# Mutations in an antibody Fv designed against COQ4

The target is human ubiquinone biosynthesis protein COQ4 homolog, mitochondrial (COQ4).

Target sequence: SDGAGPLYSHHLPTSPLQKGLLAAGSAAMALYNPYRHDMVAVLGETTGHRTLKVLRDQMRRDPEGAQILQERPRISTSTLDLGKLQSLPEGSLGREYLRFLDVNRVSPDTRAPTRFVDDEELAYVIQRYREVHDMLHTLLGMPTNILGEIVVKWFEAVQTGLPMCILGAFFGPIRLGAQSLQVLVSELIPWAVQNGRRAPCVLNLYYERRWEQSLRALREELGITAPPMHVQGLA

Starting Fv, numbered sequentially along each chain: VH: QVQLVQSGAEVKKPGASVKVSCKASGYTFTDYYMHWVRQAPGQGLEWMGYINPDSGYTNYAQNFKDRVTMTRDTSISTAYMELSRLRSDDTAVYYCAREGKTDYIWGSFDYWGQGTTVTVSS VL: DIVMSQSPSSLSASVGDRVTITCKSSQSVLYSRNNKNYLAWYQQKPGKSPKLLIYWASTRESGVPDRFSGSGSGTDFTLTISSLQPEDFATYYCQQYYSYYTFGQGTKLEIK

In silico complex, binder last:
């Protein structure tokens, strides 16, 4: 039998040359077609190693972050109690997250498994980041339209430094119309950057144990200010 | 049989630097954090910092942050601690210690090197 | 910074005695979400490196005799040696690993 086994479920070990080719190819494909989410994922997994180590190490120093790393919570349809979320008070994190999923017609189960990270713990960190991305939409009050995604990417780039977030932040605006671009540059990027610098690392938040917390109170705890405008109407 | 074997004793003058090595065997070197702890004569244990041998990421105790550098060479499974601008109160035994791997990242120190005596005198 | 205070600084006891050493932290080292105390005990004999005895406040490391036991929670912890043996002459240190790493100042145990 295989006494060593894979480092984690779905791991595909790759050589440094293979990683280089995957990184270059995925970057090119993601720039050519930003809707290739599988290529964005490959890019993140093959280029984020150093940044993921920094993120993991800072999580270890934070008691809540350390608990997340130990318990390895997952956000998926199999781990979420949607009935419980629906029963929560209006304005709670869980209720607003459920509203985000419903309004935007998204599911936590749409994410590809992590494959190319050669460390089990770092693979969890990038998987956790992907799973909590929708929570960042909820925290920031941003929809899933193109403008909202770009704003979240600017926040994530400041917070994480992940190459895939930086790429999305800088090249996502190519698809915006003139009004949205003007608002993005003059109002939304400064807001996102300021909040990204001010807030503590949002990967350290154990969202699954905070479903009942008032979103307003959580934003105050994190130092996240209200967005300058409702973005949904501008898409 | 996990072993951490440190380099030999050093005598240094104030203002100099010392580099202590710690060679690991009996386990996968890059899977476990390596810590450095010192003990002045007749005194207790003082944590200096750690290195993740896989990434090279370091985190230093505040008292040592501007004088210590921790490195490693994964090809020979060896960690290094360099302390610069030595003072007489840096006279101590310096230990490397491995952080035990569990399902939880934050662990106690399960294996220790034999210690390296560093004496700083004029 | 979590400060660890041990008492007593030293003690003398006879072979066969029950010995207790206490350790107090300036902040709780109990992480309520996993219900574990991030506290370890080490034994250091003269001229030797420290040896891990107890981790998670009460779990004995492999190969440690069962006369050693740890107890306590939150801020107050105790190492107990139920029947002191001649080889137990050593200095004992507690250590928290909840937030970074700090050691108690040590307790020197002398055998009469």

All structures and changes in binding described here are computational predictions, and none has been confirmed by measurement.

1. What happens when the starting design receives heavy-chain S55Y and D103Q with light-chain Y31R and R33Y? The variant ranks just as poorly as the start. The mutations span CDR-H2, CDR-H3 and CDR-L1, but neither design settles into a reliable position on the target, so there are no contacts to compare. The starting design remains the current lead.

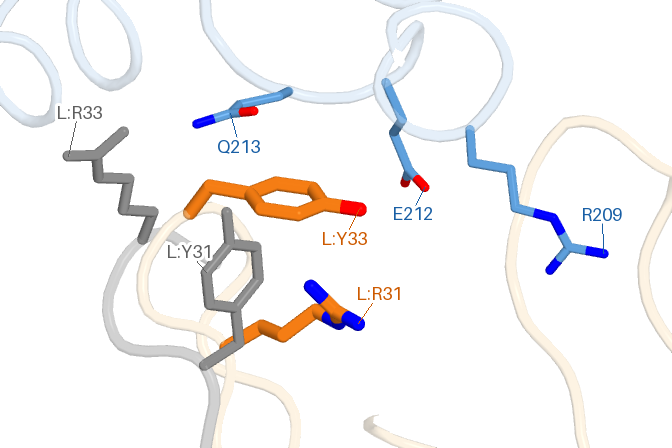
Light-chain R33Y and Y31R, with the old binder overlaid on the new pose, old side chains in gray, new ones in orange and target R209, E212 and Q213 in blue. Throughout, dashed lines are the polar contacts of just the one model drawn; the text follows the consensus of the predictions, so the two can differ.

2. How does the start respond to heavy-chain D54N, Y57G and N59Y with light-chain Y100T? This variant ranks far higher and becomes the current lead. A well-defined pose appears, in which heavy-chain Y59 in CDR-H2 rests against target Q70. The other three new residues make no lasting target contact. Removing two bulky tyrosines may let the loops settle, but this comparison cannot separate the four mutations.

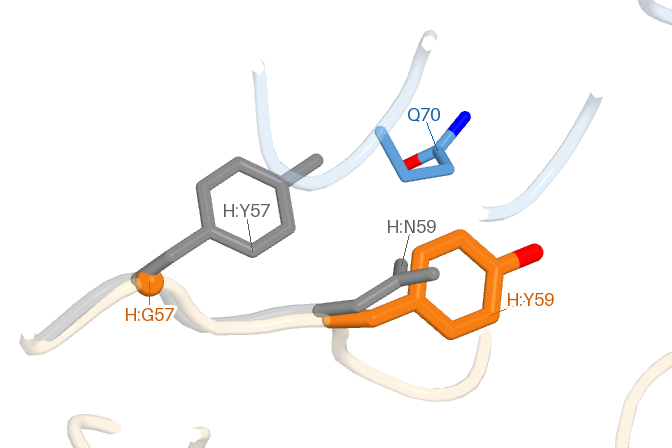
Heavy-chain Y57G and N59Y with target Q70, the old binder overlaid on the new pose.

3. What is the effect of heavy-chain Y33R, K101H and Y104E plus light-chain R33Y? The set is predicted to be severely damaging and is dropped. In the current lead, heavy-chain Y33 in CDR-H1 hydrogen-bonds to target E71 and Y206 and lies against R209. In CDR-H3, heavy-chain Y104 covers target R210, E212 and Q213, while heavy-chain K101 only grazes E212. Light-chain R33 in CDR-L1 forms salt bridges with target E64 and E221. The variant has no dependable pose, plausibly because it trades two packing rings for charges and removes the partner of an acidic patch.

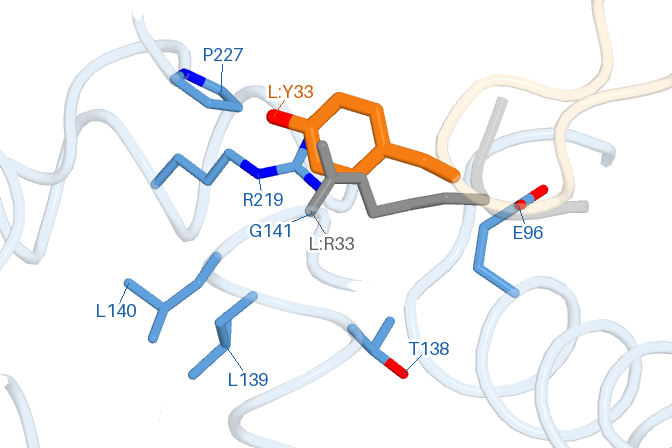
Light-chain R33Y, the old binder overlaid on the new pose, with target residues including E96, T138, L139 and R219.

4. Where does a variant with heavy-chain D31Y, Y104A and I105E and light-chain R33K rank? It ranks far lower, and the current lead stays. Beforehand, heavy-chain D31 in CDR-H1 pairs with target K84, and heavy-chain I105 in CDR-H3 contacts target E64 while its backbone hydrogen-bonds to target R209. Afterward, the Fv cannot be placed reliably. Likely costs include the lost aspartate, the missing heavy-chain Y104 ring and a new acid near target E64. Lysine keeps the charge of light-chain R33, but whether it can stand in for arginine is unresolved.

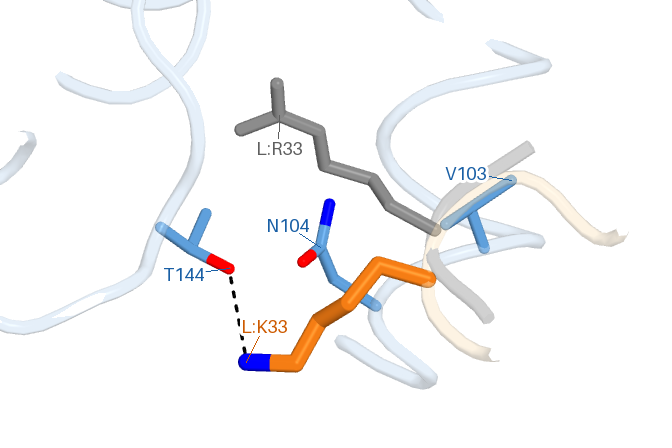
Light-chain R33K with target V103, N104 and T144, the old binder overlaid on the new pose.

5. What does light-chain T100Y, restoring the original CDR-L3 residue, do alone? It is predicted to be damaging, so threonine is retained. Neither residue contacts the target consistently, so direct contacts do not explain the result. Elsewhere, heavy-chain I105 loses its backbone hydrogen bond to target R209, and heavy-chain T58 gains one to target Q70, which suggests a shift in how the Fv sits. Removing this tyrosine probably contributes to the gain in variant 2.

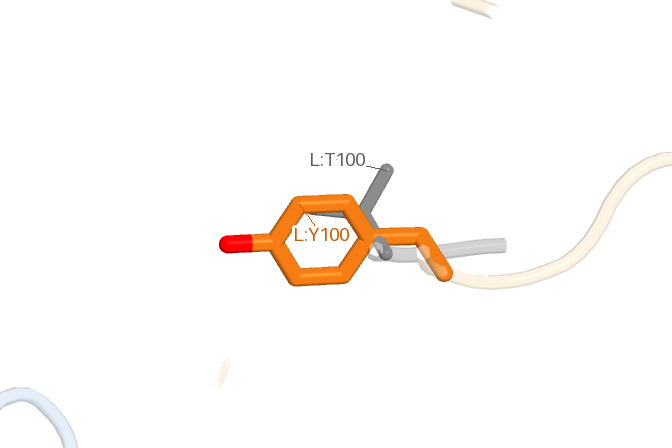
Light-chain T100Y, with no target residue near enough to be drawn.

6. How do heavy-chain Y59K, K65Q and T102P fare together with light-chain T100W? They are predicted to be strongly advantageous, and all four enter the current lead. Light-chain W100 packs against target A66 and Q70, where threonine has no stable contact. Heavy-chain K59 keeps the contact with target Q70, while heavy-chain Q65 in the framework and P102 in CDR-H3 stay off the target. Heavy-chain T58 gains a backbone hydrogen bond to target Q70, although hydrogen bonds to target Y206 and R209 disappear. A broad indole lying on the target helix is an appealing explanation, but it is not tested alone.

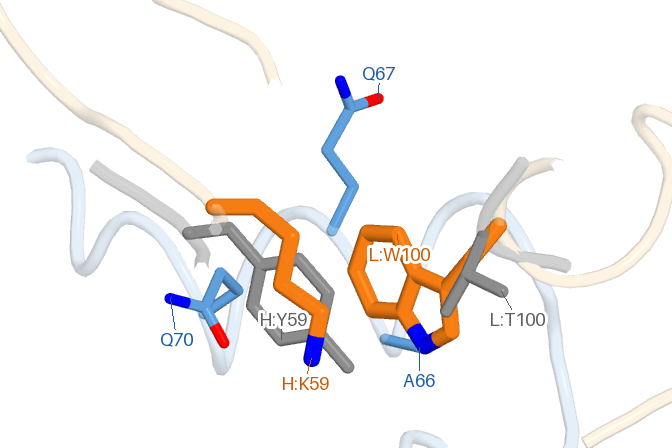
Light-chain T100W and heavy-chain Y59K with target A66, Q67 and Q70.

7. What follows from heavy-chain S55R and I105F? The pair is predicted to be tolerated, ranking about level with the current lead, and is not adopted. Heavy-chain S55 in CDR-H2 only brushes target E71, whereas arginine reaches target T79. Heavy-chain I105 now just skims target E64 and R210, whereas phenylalanine lies against target E221. Other contacts form too, but heavy-chain W106 loses its packing with target E64. Added contact does not necessarily raise the rank.

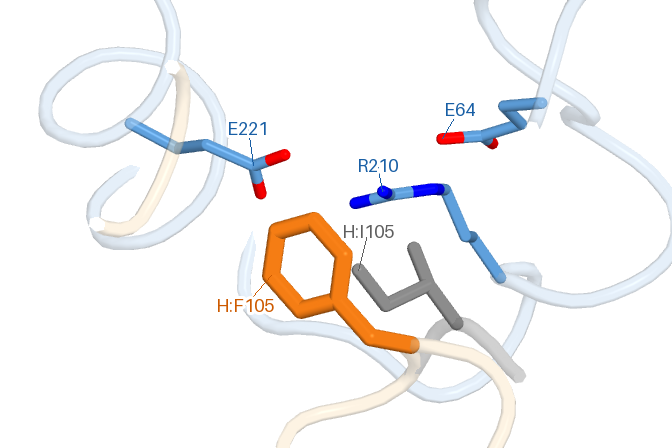
Heavy-chain I105F with target E64, R210 and E221.

8. How does a variant carrying heavy-chain K101R and P102Y and light-chain W100Y compare? It ranks far below the current lead and is set aside. Heavy-chain R101, unlike the lysine, forms a salt bridge with target E212 and a hydrogen bond to the backbone of target R209. Heavy-chain position 102 stays out of contact. Light-chain Y100 loses the tryptophan's packing on target A66 and Q70. That loss may outweigh the new polar bonds, and tyrosine is also unfavorable here in variant 5, though the heavy-chain mutations could share the blame.

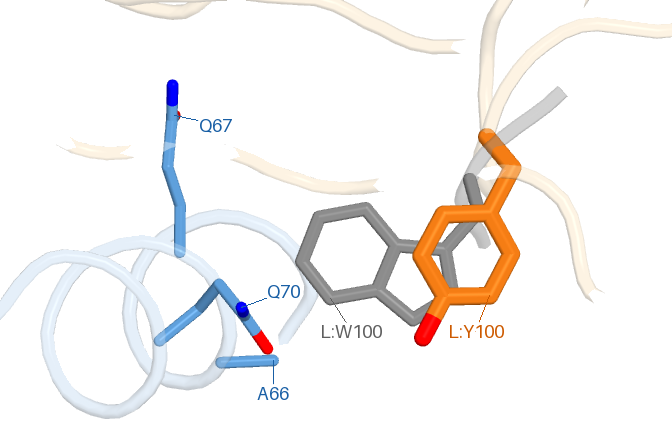
Light-chain W100Y with target A66, Q67 and Q70.

9. What does heavy-chain Y33Q do by itself? The rank is about unchanged, and the current lead keeps its tyrosine. That residue hydrogen-bonds to target Q67 and E71 and packs against both, as well as target R209. Glutamine preserves the E71 bond and the R209 contact, while heavy-chain W106 picks up packing on target Q67. A neutral hydrogen-bonding side chain therefore seems sufficient here, even without a ring.

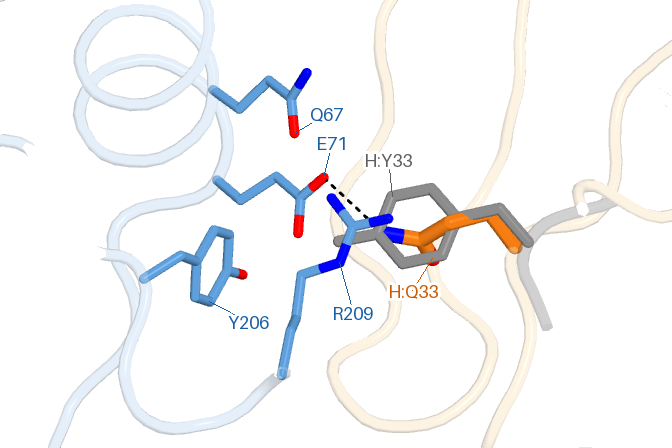
Heavy-chain Y33Q with target Q67, E71, Y206 and R209.

10. What comes of pairing heavy-chain P102T with light-chain Y38W? The variant probably ranks lower and is not carried forward. Light-chain W38 in CDR-L1 makes glancing contact with target P63, which the tyrosine lacks, and neither residue at heavy-chain 102 engages the target. Heavy-chain K101 gains a salt bridge with target E212, and heavy-chain W106 gains packing, so the contacts do not account for a decline. Losing proline might loosen CDR-H3.

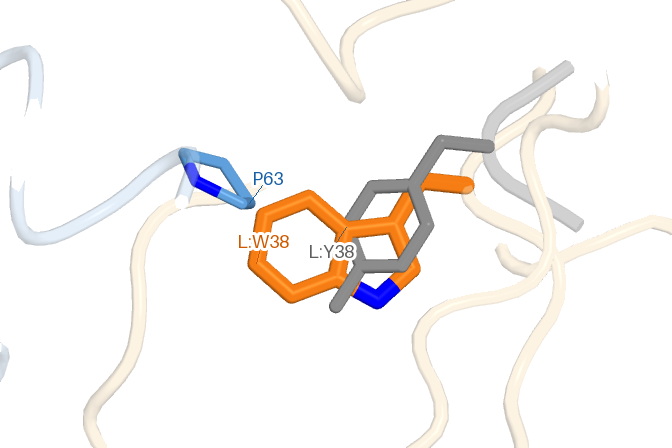
Light-chain Y38W with target P63.

11. How do heavy-chain D103N and S108Y affect the design? Together they are predicted to be tolerated, with no clear gain, so the current lead stands. Neither CDR-H3 position holds a target contact before or after, which may be why removing a charge and adding a ring matter little. Heavy-chain Y33 gains a hydrogen bond to target Y206 and heavy-chain Y104 gains packing on target R210, without moving the rank.

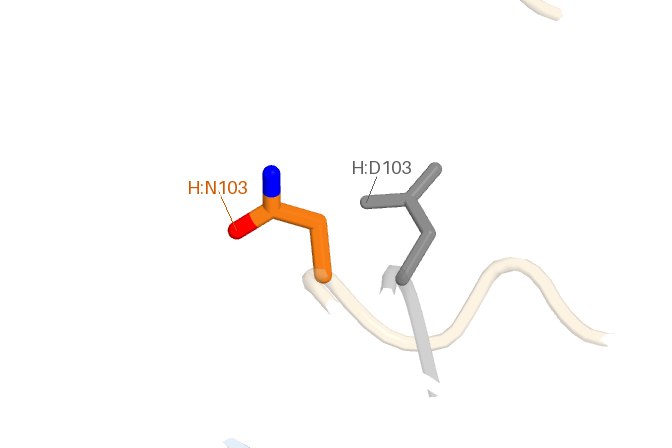
Heavy-chain D103N, with no target residue close enough to appear.

12. Where do heavy-chain S55T, D103N and I105Y place the design? It ranks higher and takes over as the current lead. Heavy-chain Y105 replaces isoleucine's marginal contacts by both packing against and hydrogen-bonding to target E221. Heavy-chain T55 still only brushes target E71, and heavy-chain N103 remains out of contact. Heavy-chain Y104 adds packing and a backbone hydrogen bond to target R210, and light-chain R33 bonds to the backbone of target N204. Since phenylalanine reaches E221 without benefit in variant 7, the tyrosine hydroxyl is a plausible contributor, although neither variant isolates it.

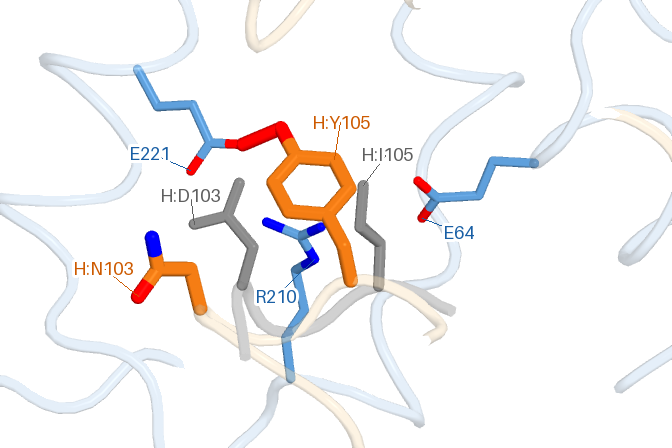
Heavy-chain I105Y and D103N with target E64, R210 and E221.

13. What happens with light-chain Y98I and W100M in CDR-L3? The combination is predicted to be damaging and is discarded. Light-chain I98 still packs against target P63, as the tyrosine does, but light-chain M100 gives up the tryptophan's contacts with target A66, Q67 and Q70. Heavy-chain Y104 also loses its backbone bond to target R210, and light-chain R33 its packing on target P200 and L205. Flexible methionine seems unable to replace a broad, flat ring, though Y98I may contribute.

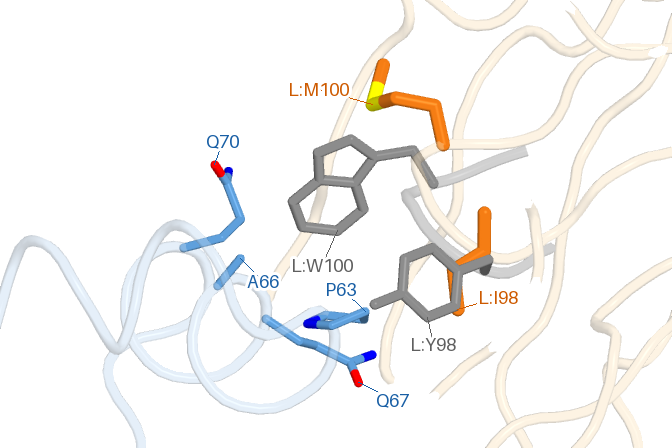
Light-chain W100M and Y98I with target P63, A66, Q67 and Q70.

14. How does the single mutation heavy-chain Y50H fare? It ranks about even with the current lead, which is kept. This CDR-H2 tyrosine packs against and hydrogen-bonds to target E71, whereas the shorter histidine only grazes target Q67 and E71. Heavy-chain Y33 loses its bond to target Q67, and light-chain R33 loses some packing. Target E71 has other partners in heavy-chain Y33 and N52, which may make one bond dispensable.

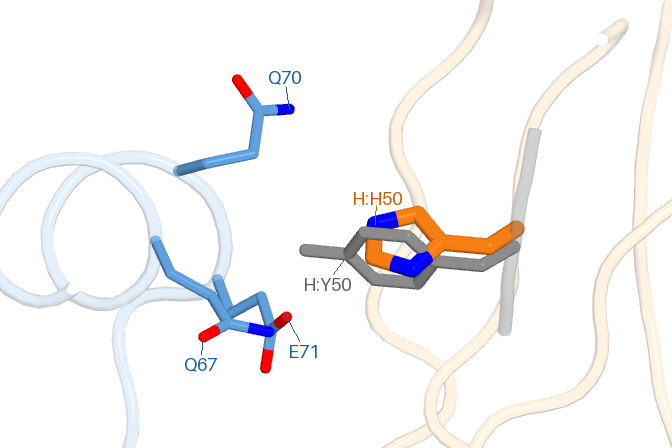
Heavy-chain Y50H with target Q67, Q70 and E71.

The best design overall is variant 12, which ranks far higher than the start and has a confidently modelled interface. Relative to the start, it carries heavy-chain D54N, S55T, Y57G, N59K, K65Q, T102P, D103N and I105Y, and light-chain Y100W.

Final sequence: VH: QVQLVQSGAEVKKPGASVKVSCKASGYTFTDYYMHWVRQAPGQGLEWMGYINPNTGGTKYAQNFQDRVTMTRDTSISTAYMELSRLRSDDTAVYYCAREGKPNYYWGSFDYWGQGTTVTVSS VL: DIVMSQSPSSLSASVGDRVTITCKSSQSVLYSRNNKNYLAWYQQKPGKSPKLLIYWASTRESGVPDRFSGSGSGTDFTLTISSLQPEDFATYYCQQYYSWYTFGQGTKLEIK

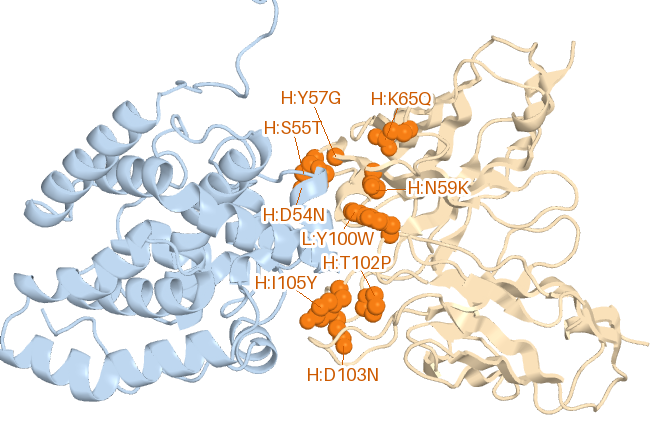
The final complex, with the target in pale blue, the Fv in pale orange and side chains that differ from the start as orange spheres.

The predictions favor a binder that covers two stretches of COQ4. Along target D62 to E71, they favor tryptophan at light-chain 100, lying across target A66, Q67 and Q70. Light-chain Y31 and Y98 and heavy-chain W106 surround target P63 with rings, and light-chain R33 supplies positive charge to target D62 and E64. Heavy-chain T58 and K59 meet target Q70, while neutral hydrogen-bond donors at heavy-chain 33, 50 and 52 serve target E71. That group has some latitude, as heavy-chain Y33Q and Y50H are each tolerated.

Along target R209 to E221, the favored design has an acid, heavy-chain E99, opposite target R209 and an aromatic ring at heavy-chain 104 over target R210, E212 and Q213. At heavy-chain 105 it has a ring that can also hydrogen-bond to target E221. Outside these stretches, heavy-chain D31 pairs with target K84.

The predictions argue against tyrosine, and probably methionine, at light-chain 100. They also disfavor combinations that remove the heavy-chain Y104 ring while altering light-chain R33, and they give no reason to trade established packing for an extra salt bridge.